How can a nanobody cover a site where aromatic and aliphatic side chains lie among charged ones and exposed backbone groups? It must bury the oily surface without leaving polar groups short of partners. The target posing this problem is a DUF4440 domain-containing protein from Streptococcus. All structures and binding outcomes here are computed predictions, not measurements.

Target sequence: MTDTENIIALQAEIWDNILARNTKRLREIYPQDHLFRHVDGYYQILDEYLSTLASGTFRYYTYEPVKETVTFVDDSHAILHSRAKSDARIYGMHKVWRIDFKLGFKKVGGRWVPANEDEVGL

Starting nanobody, the first lead: ELQLVESGGGLVQAGGSLTVSCAASGRTLSDFWTGWSRQAPGKERELVAVIQPNGIIDYADTVKGRFTISRDNAKNTLYLQMNSLKPEDTAMYYCAAFRGVIDPLAYWGQGTQVTVSG

In silico complex, binder last:
Amino acid sequence: MTDTENIIALQAEIWDNILARNTKRLREIYPQDHLFRHVDGYYQILDEYLSTLASGTFRYYTYEPVKETVTFVDDSHAILHSRAKSDARIYGMHKVWRIDFKLGFKKVGGRWVPANEDEVGL
Amino acid sequence: ELQLVESGGGLVQAGGSLTVSCAASGRTLSDFWTGWSRQAPGKERELVAVIQPNGIIDYADTVKGRFTISRDNAKNTLYLQMNSLKPEDTAMYYCAAFRGVIDPLAYWGQGTQVTVSG
Repeated sequence: MTDTENIIALQAEIWDNILARNTKRLREIYPQDHLFRHVDGYYQILDEYLSTLASGTFRYYTYEPVKETVTFVDDSHAILHSRAKSDARIYGMHKVWRIDFKLGFKKVGGRWVPANEDEVGL
Repeated sequence: ELQLVESGGGLVQAGGSLTVSCAASGRTLSDFWTGWSRQAPGKERELVAVIQPNGIIDYADTVKGRFTISRDNAKNTLYLQMNSLKPEDTAMYYCAAFRGVIDPLAYWGQGTQVTVSG
């Protein structure tokens, strides 16, 4: 499989586990030192992110990619741009949400894993 | 560091209109998913309107067609225009900012009371 195909497959696996709230598998997928950077400049550690997912404050039922584009920063760093629909409940509003987001990926030991936004220039 | 301050609540008769405002400081409001939630006594807080950074707007079914959310980027301010108000709309209205449906982190204001009589 190409690097693009592997990244898209990894994204699909990540979302399968988000939908199932399988935090054990998500912890295995993400590097242990992974950080989620937020628009307010807060860096969230992996355990905090997974705890928030497990709490059910936000509940995701589906993830339907509409368009996924992979751009390579170099041979071992990439950005996935996803436009997707997600049937989700957030703060009492249950709708099919139209979402548009970018995620970083890096190749470590021949395998693609999630990368921090800073690592890919996001 | 993002701070949200609501204003404009009050008493209004059923069928009337009211606009509430949320002034933001510390960060640029248009970088966030932003919206309005409400909480009536004895009920859970419910998000009634949201606008994404890219301008996509969604409403709860209970307010669709009556409420209009808007954002003034020059004033860093979010608005909720509420028309055809019903007693059921009586609640504390809170401004919220969050990153979207994937990574829930929310900032809340202290709220502004809207009371619909009749």

Residues are numbered sequentially along each chain, not by an antibody scheme.

## Variant 1

Binder Gln52, in CDR2, hydrogen-bonds to the backbone of target Arg98. What does Q52W do?

Prediction: It ranks far lower than the start. Tryptophan lies against target Trp97 and Arg98, but the hydrogen bond disappears and the pose shifts, suggesting that bulk cannot replace this polar link.

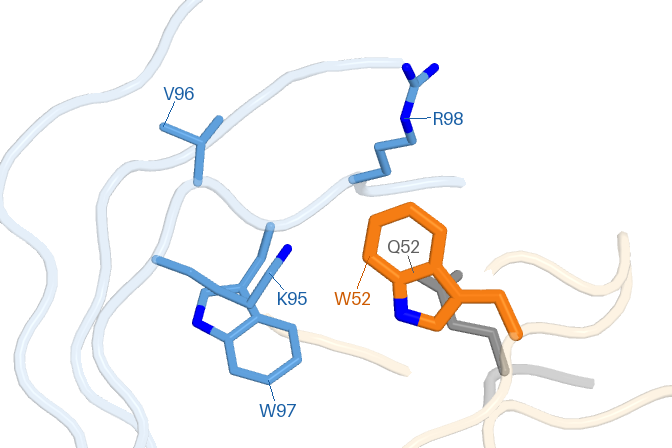
Q52W beside target Trp97 and Arg98, with the old side chain gray, the new one orange and target residues blue. Only one of the repeated predictions is pictured each time, with dashes for its possible hydrogen bonds; the text follows the consensus of the predictions, so the two can differ.

## Variant 2

Binder Ile57 has no lasting contact. In CDR3, Val101 touches target Tyr60, Ile90, Trp97 and Ile99, while Ile102 touches target Trp15 and Phe101. How do I57L, V101L and I102F fare together?

Prediction: The ranking is essentially unchanged. Leu57 makes a backbone hydrogen bond to target Arg98, Leu101 loses the packing, and Phe102 meets target Ile18, Tyr49 and Tyr60. Gains may offset losses.

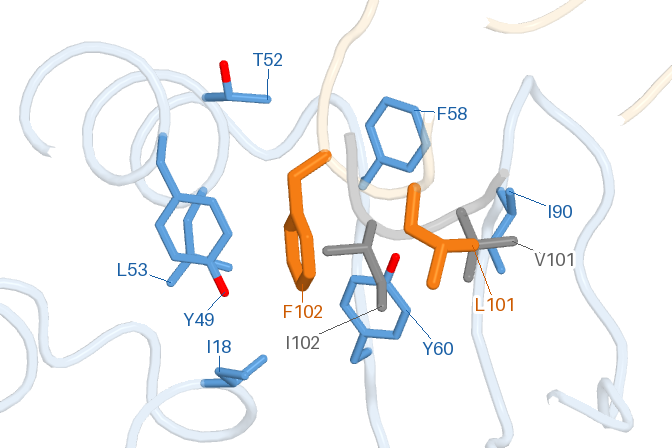
I102F and V101L near target Tyr49 and Tyr60, with the old binder overlaid on the new pose.

## Variant 3

Besides touching target Trp15 and Phe101, binder Ile102 bonds through its backbone to target Tyr60. Does I102V matter?

Prediction: It ranks about level with the current lead. Valine contacts target Tyr49 and Tyr60 instead, so alternative aromatic partners may compensate.

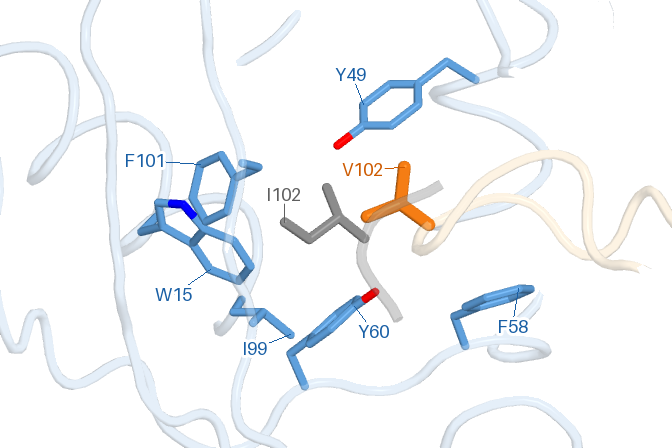
I102V among target Trp15, Tyr49, Tyr60 and Phe101.

## Variant 4

Binder Tyr59, in CDR2, hydrogen-bonds through its backbone to target Lys95. What follows from Y59Q?

Prediction: Little changes, and the start remains the current lead. Glutamine keeps the bond, presumably because it does not depend on the side chain.

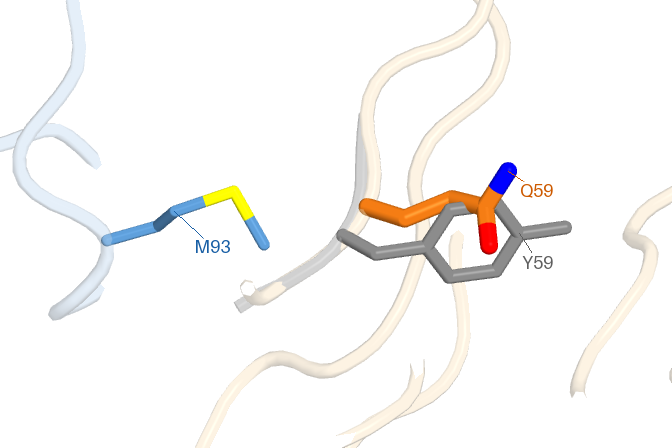
Y59Q near target Met93.

## Variant 5

Binder Ala106, in CDR3, rests against target Tyr91. How does A106I compare?

Prediction: It ranks higher and becomes the current lead. Isoleucine reaches both target Phe58 and Tyr91, probably burying more aromatic surface. Elsewhere, binder Arg99 gains a salt bridge with target Glu117.

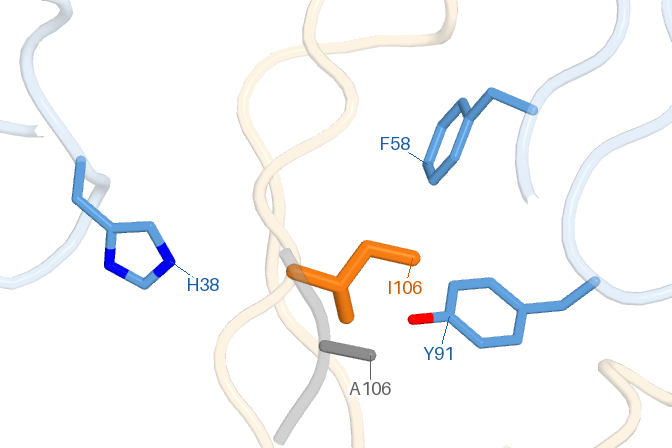
A106I with target Phe58 and Tyr91.

## Variant 6

Binder Trp33, in CDR1, lies against target Trp97 and Ile99. What happens with W33R?

Prediction: The mutation is expected to hurt badly. Arginine still touches target Trp97 and bonds to the Arg98 backbone, but loses Ile99. A flexible, charged chain seems a poor substitute for a broad ring on this nonpolar patch.

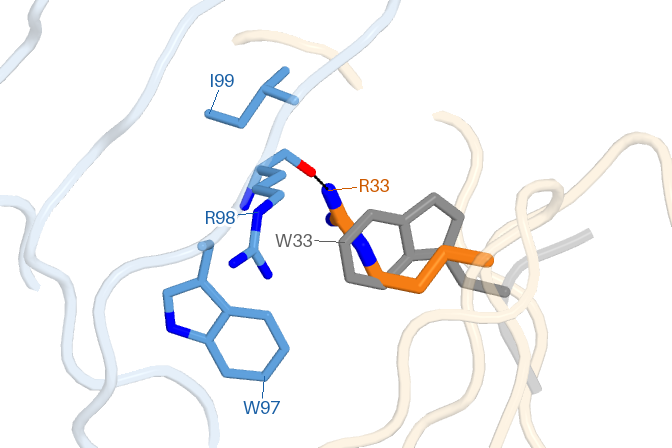
W33R beside target Trp97, Arg98 and Ile99.

## Variant 7

Binder Tyr107, in CDR3, contacts target Val39 and Asp40. Where does Y107E rank?

Prediction: It ranks lower. Glutamate hydrogen-bonds to target His38 but brings negative charge close to Asp40, and that repulsion likely outweighs the new bond.

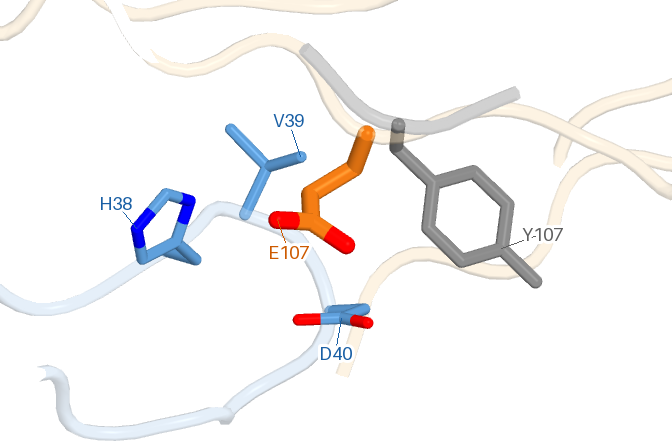
Y107E near target His38, Val39 and Asp40.

## Variant 8

Binder Leu105, in CDR3, sits against target His38 and Gln44. What is the effect of L105P?

Prediction: This variant ranks far lower. Proline touches target Tyr91 instead, while binder Leu2, Leu47 and Val50 lose contacts. Its constrained backbone may reshape the loop and disturb the wider interface.

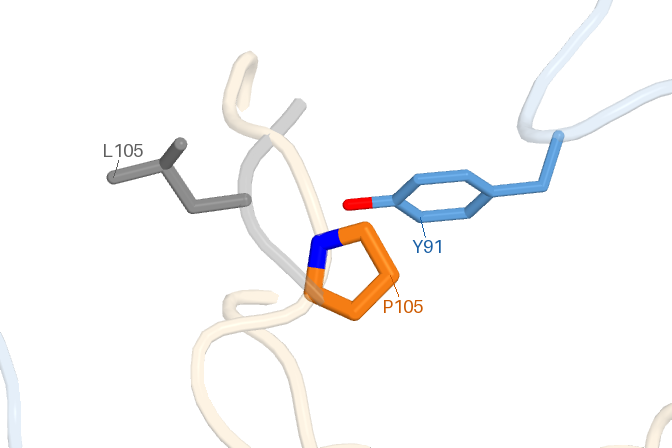
L105P near target Tyr91, with the old binder overlaid on the new pose.

## Variant 9

In CDR3, binder Phe98 touches target Ile90, Leu105 touches His38 and Gln44, and Ile106 touches Phe58 and Tyr91. What if F98W, L105P and I106A are combined?

Prediction: Together they are expected to hurt. Trp98 and Ala106 hold no stable contact, and Pro105 only grazes target Tyr91. Lost packing is a plausible cause, though the contacts do not explain why L105P alone fares worse.

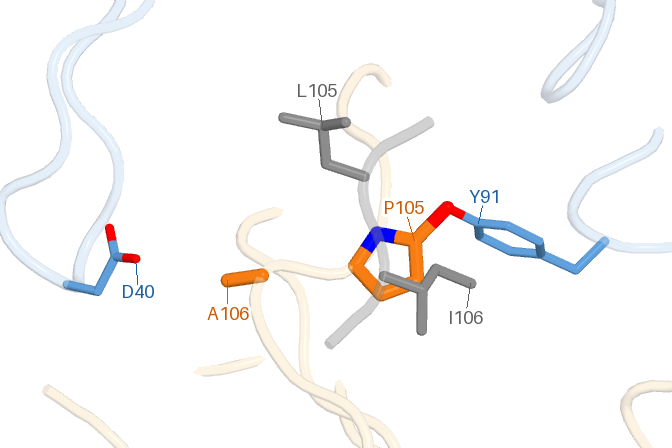
L105P and I106A near target Asp40 and Tyr91, with the old binder overlaid on the new pose.

## Variant 10

Binder Val50, in CDR2, meets target Met93 and Trp97. What does the extra carbon of V50I do?

Prediction: The design ranks lower. Isoleucine keeps only Trp97, the pose shifts, and binder Leu47 loses its backbone hydrogen bond with target Tyr91. The space may be too tight for a larger residue.

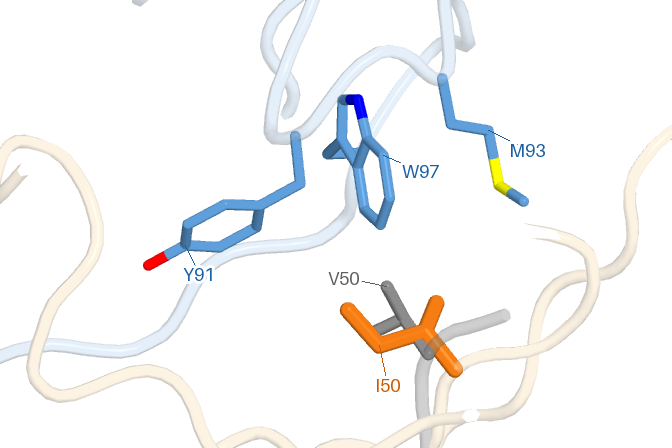
V50I among target Tyr91, Met93 and Trp97.

## Variant 11

Binder Arg99, in CDR3, pairs with target Glu117 but lies near the like-charged Arg37. How does R99S fare?

Prediction: It is expected to hurt. Serine hydrogen-bonds to target His38, but the lost salt bridge apparently matters more than any relief from repulsion.

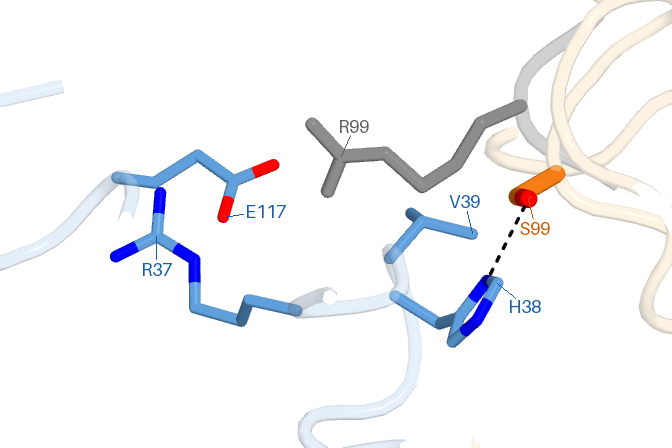
R99S with target Arg37, His38 and Glu117.

## Variant 12

Binder Phe32, in CDR1, touches target Val39. In CDR3, Gly100 has no consistent partner, and Val101 contacts target Tyr60, Ile90, Trp97 and Ile99. What comes of F32I, G100D and V101I?

Prediction: The trio ranks higher and is carried forward. Ile32 keeps target Val39, binder Asp100 brushes target Phe101, and Ile101 retains most of valine's contacts. A closer nonpolar fit is possible, but no single mutation can be credited.

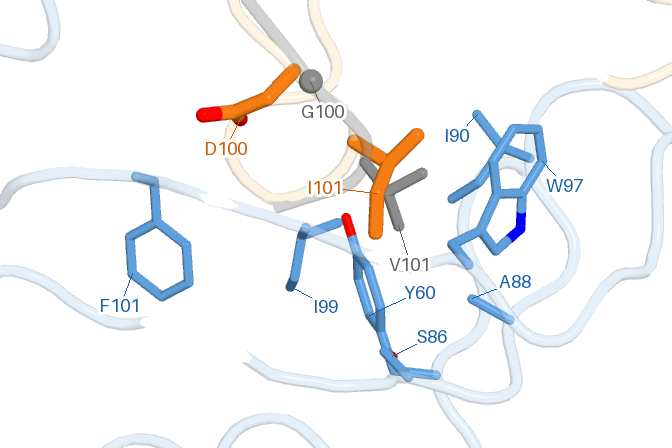
V101I and G100D near target Tyr60, Ile90, Trp97 and Phe101.

## Variant 13

Binder Pro104, in CDR3, rests on target Tyr49, Thr52 and Phe58. What does P104L change?

Prediction: It is expected to help, and joins the current lead. Leucine keeps those partners and adds target Leu53 and Tyr60. Either fuller packing or release from proline's backbone constraint could be responsible.

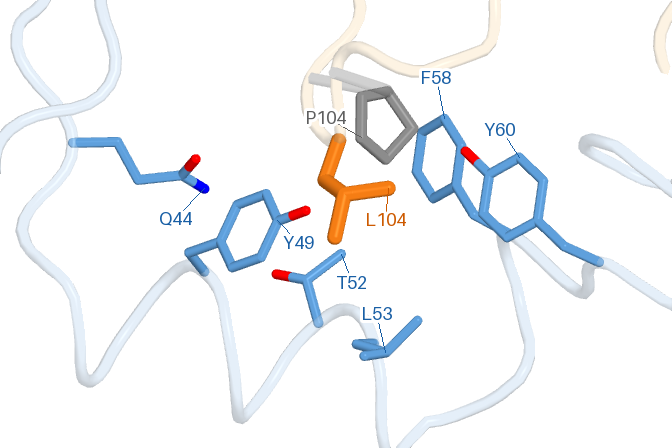
P104L among target Tyr49, Thr52, Leu53, Phe58 and Tyr60.

## Variant 14

Binder Ile106 spans target Phe58 and Tyr91. How does I106A fare in the current lead?

Prediction: The reversal ranks lower. Alanine touches Tyr91 and adds a backbone hydrogen bond to it but misses Phe58, supporting the idea that reaching both rings matters.

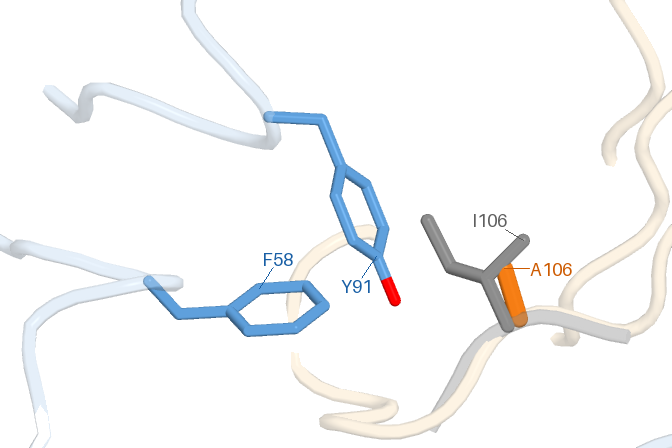
I106A beside target Phe58 and Tyr91.

## Variant 15

Binder Leu104 contacts target Tyr49, Thr52, Leu53, Phe58 and Tyr60. What about L104V?

Prediction: The ranking holds about steady, and leucine stays. Valine touches only the residues that proline did, so leucine's earlier advantage may owe more to replacing proline than to longer reach.

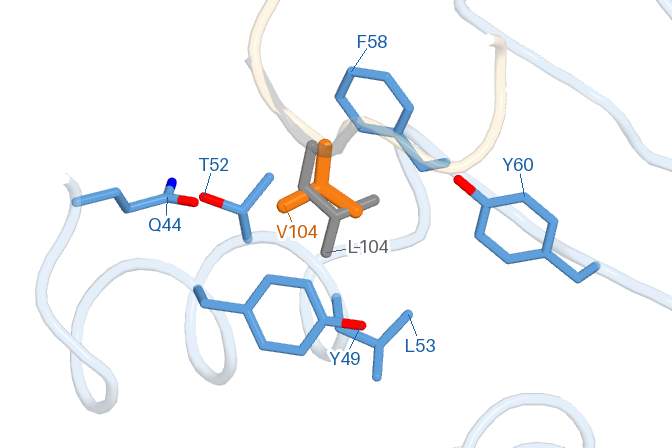
L104V among target Tyr49, Thr52, Leu53 and Phe58.

## Variant 16

Binder Asp58, in CDR2, lies against target Trp97. Does D58M alter the ranking?

Prediction: It makes no clear difference and is not kept. Methionine touches target Lys95 as well as Trp97, perhaps trading a charge attraction for comparable packing.

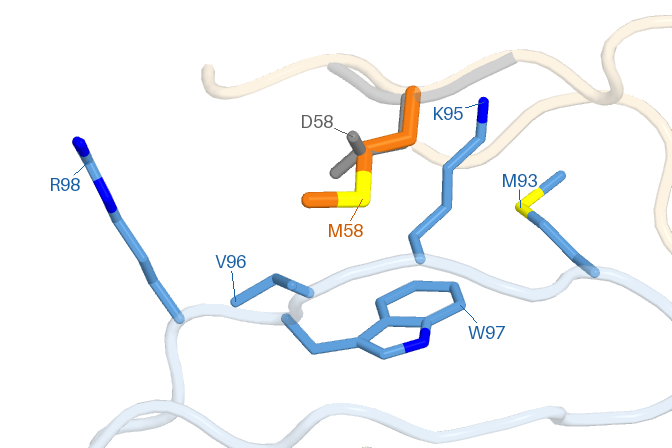
D58M near target Lys95 and Trp97.

## Variant 17

Binder Ile56, in CDR2, skims target Arg98. Binder Ile102 touches target Trp15 and Phe101, and Leu104 covers the patch around target Leu53. What do I56R, I102F and L104P do together?

Prediction: The combination ranks lower. Phe102 gains partners, including target Tyr60 and Tyr63, but Arg56 puts positive charge beside target Arg98, and Pro104 gives up Leu53 and Tyr60. Restoring proline probably contributes, given variant 13, and repulsion may add to the cost.

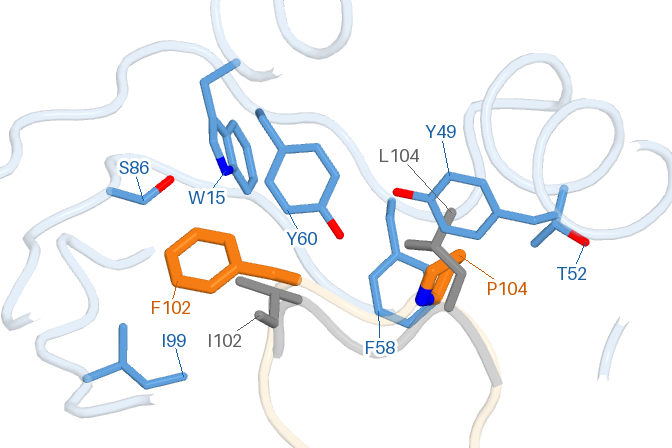
L104P and I102F with target Trp15, Tyr49, Phe58 and Tyr60.

## The resulting design

Variant 13 is the best overall and ranks far higher than the start. It carries F32I, G100D, V101I, P104L and A106I, and its interface is predicted with confidence.

Final sequence: ELQLVESGGGLVQAGGSLTVSCAASGRTLSDIWTGWSRQAPGKERELVAVIQPNGIIDYADTVKGRFTISRDNAKNTLYLQMNSLKPEDTAMYYCAAFRDIIDLLIYWGQGTQVTVSG

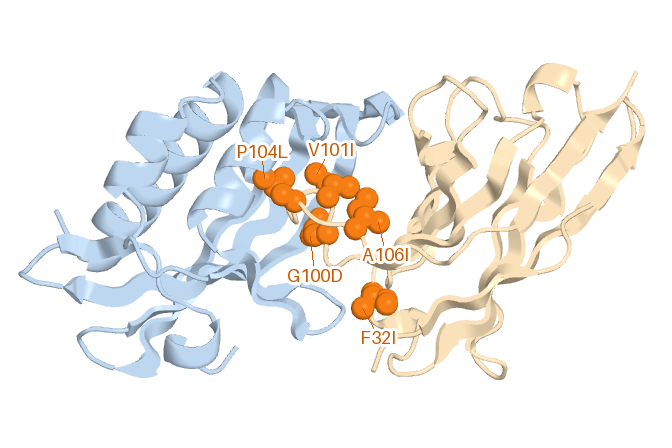
The final complex, with the target pale blue, the binder pale orange and side chains that differ from the start as orange spheres.

## What this target wants

The predictions favor a CDR3 rich in aliphatic side chains: isoleucine at 106 spanning target Phe58 and Tyr91, leucine or valine at 104 against target Tyr49 and Thr52, and leucine at 105 beside target His38. Binder Ile101 covers target Ile90, Trp97 and Ile99, while position 102 accepts isoleucine or valine. Outside this loop, binder Trp33 and the compact Val50 are favored against target Trp97.

The polar side chains worth keeping are binder Gln52, bonded to the target's Arg98 backbone, and binder Arg99, paired with target Glu117. Binder positions 58 and 59 appear more tolerant. The predictions disfavor proline at 104 or 105, alanine at 106, added bulk at 50 or 52, arginine at 33, and negative charge at 107 beside target Asp40.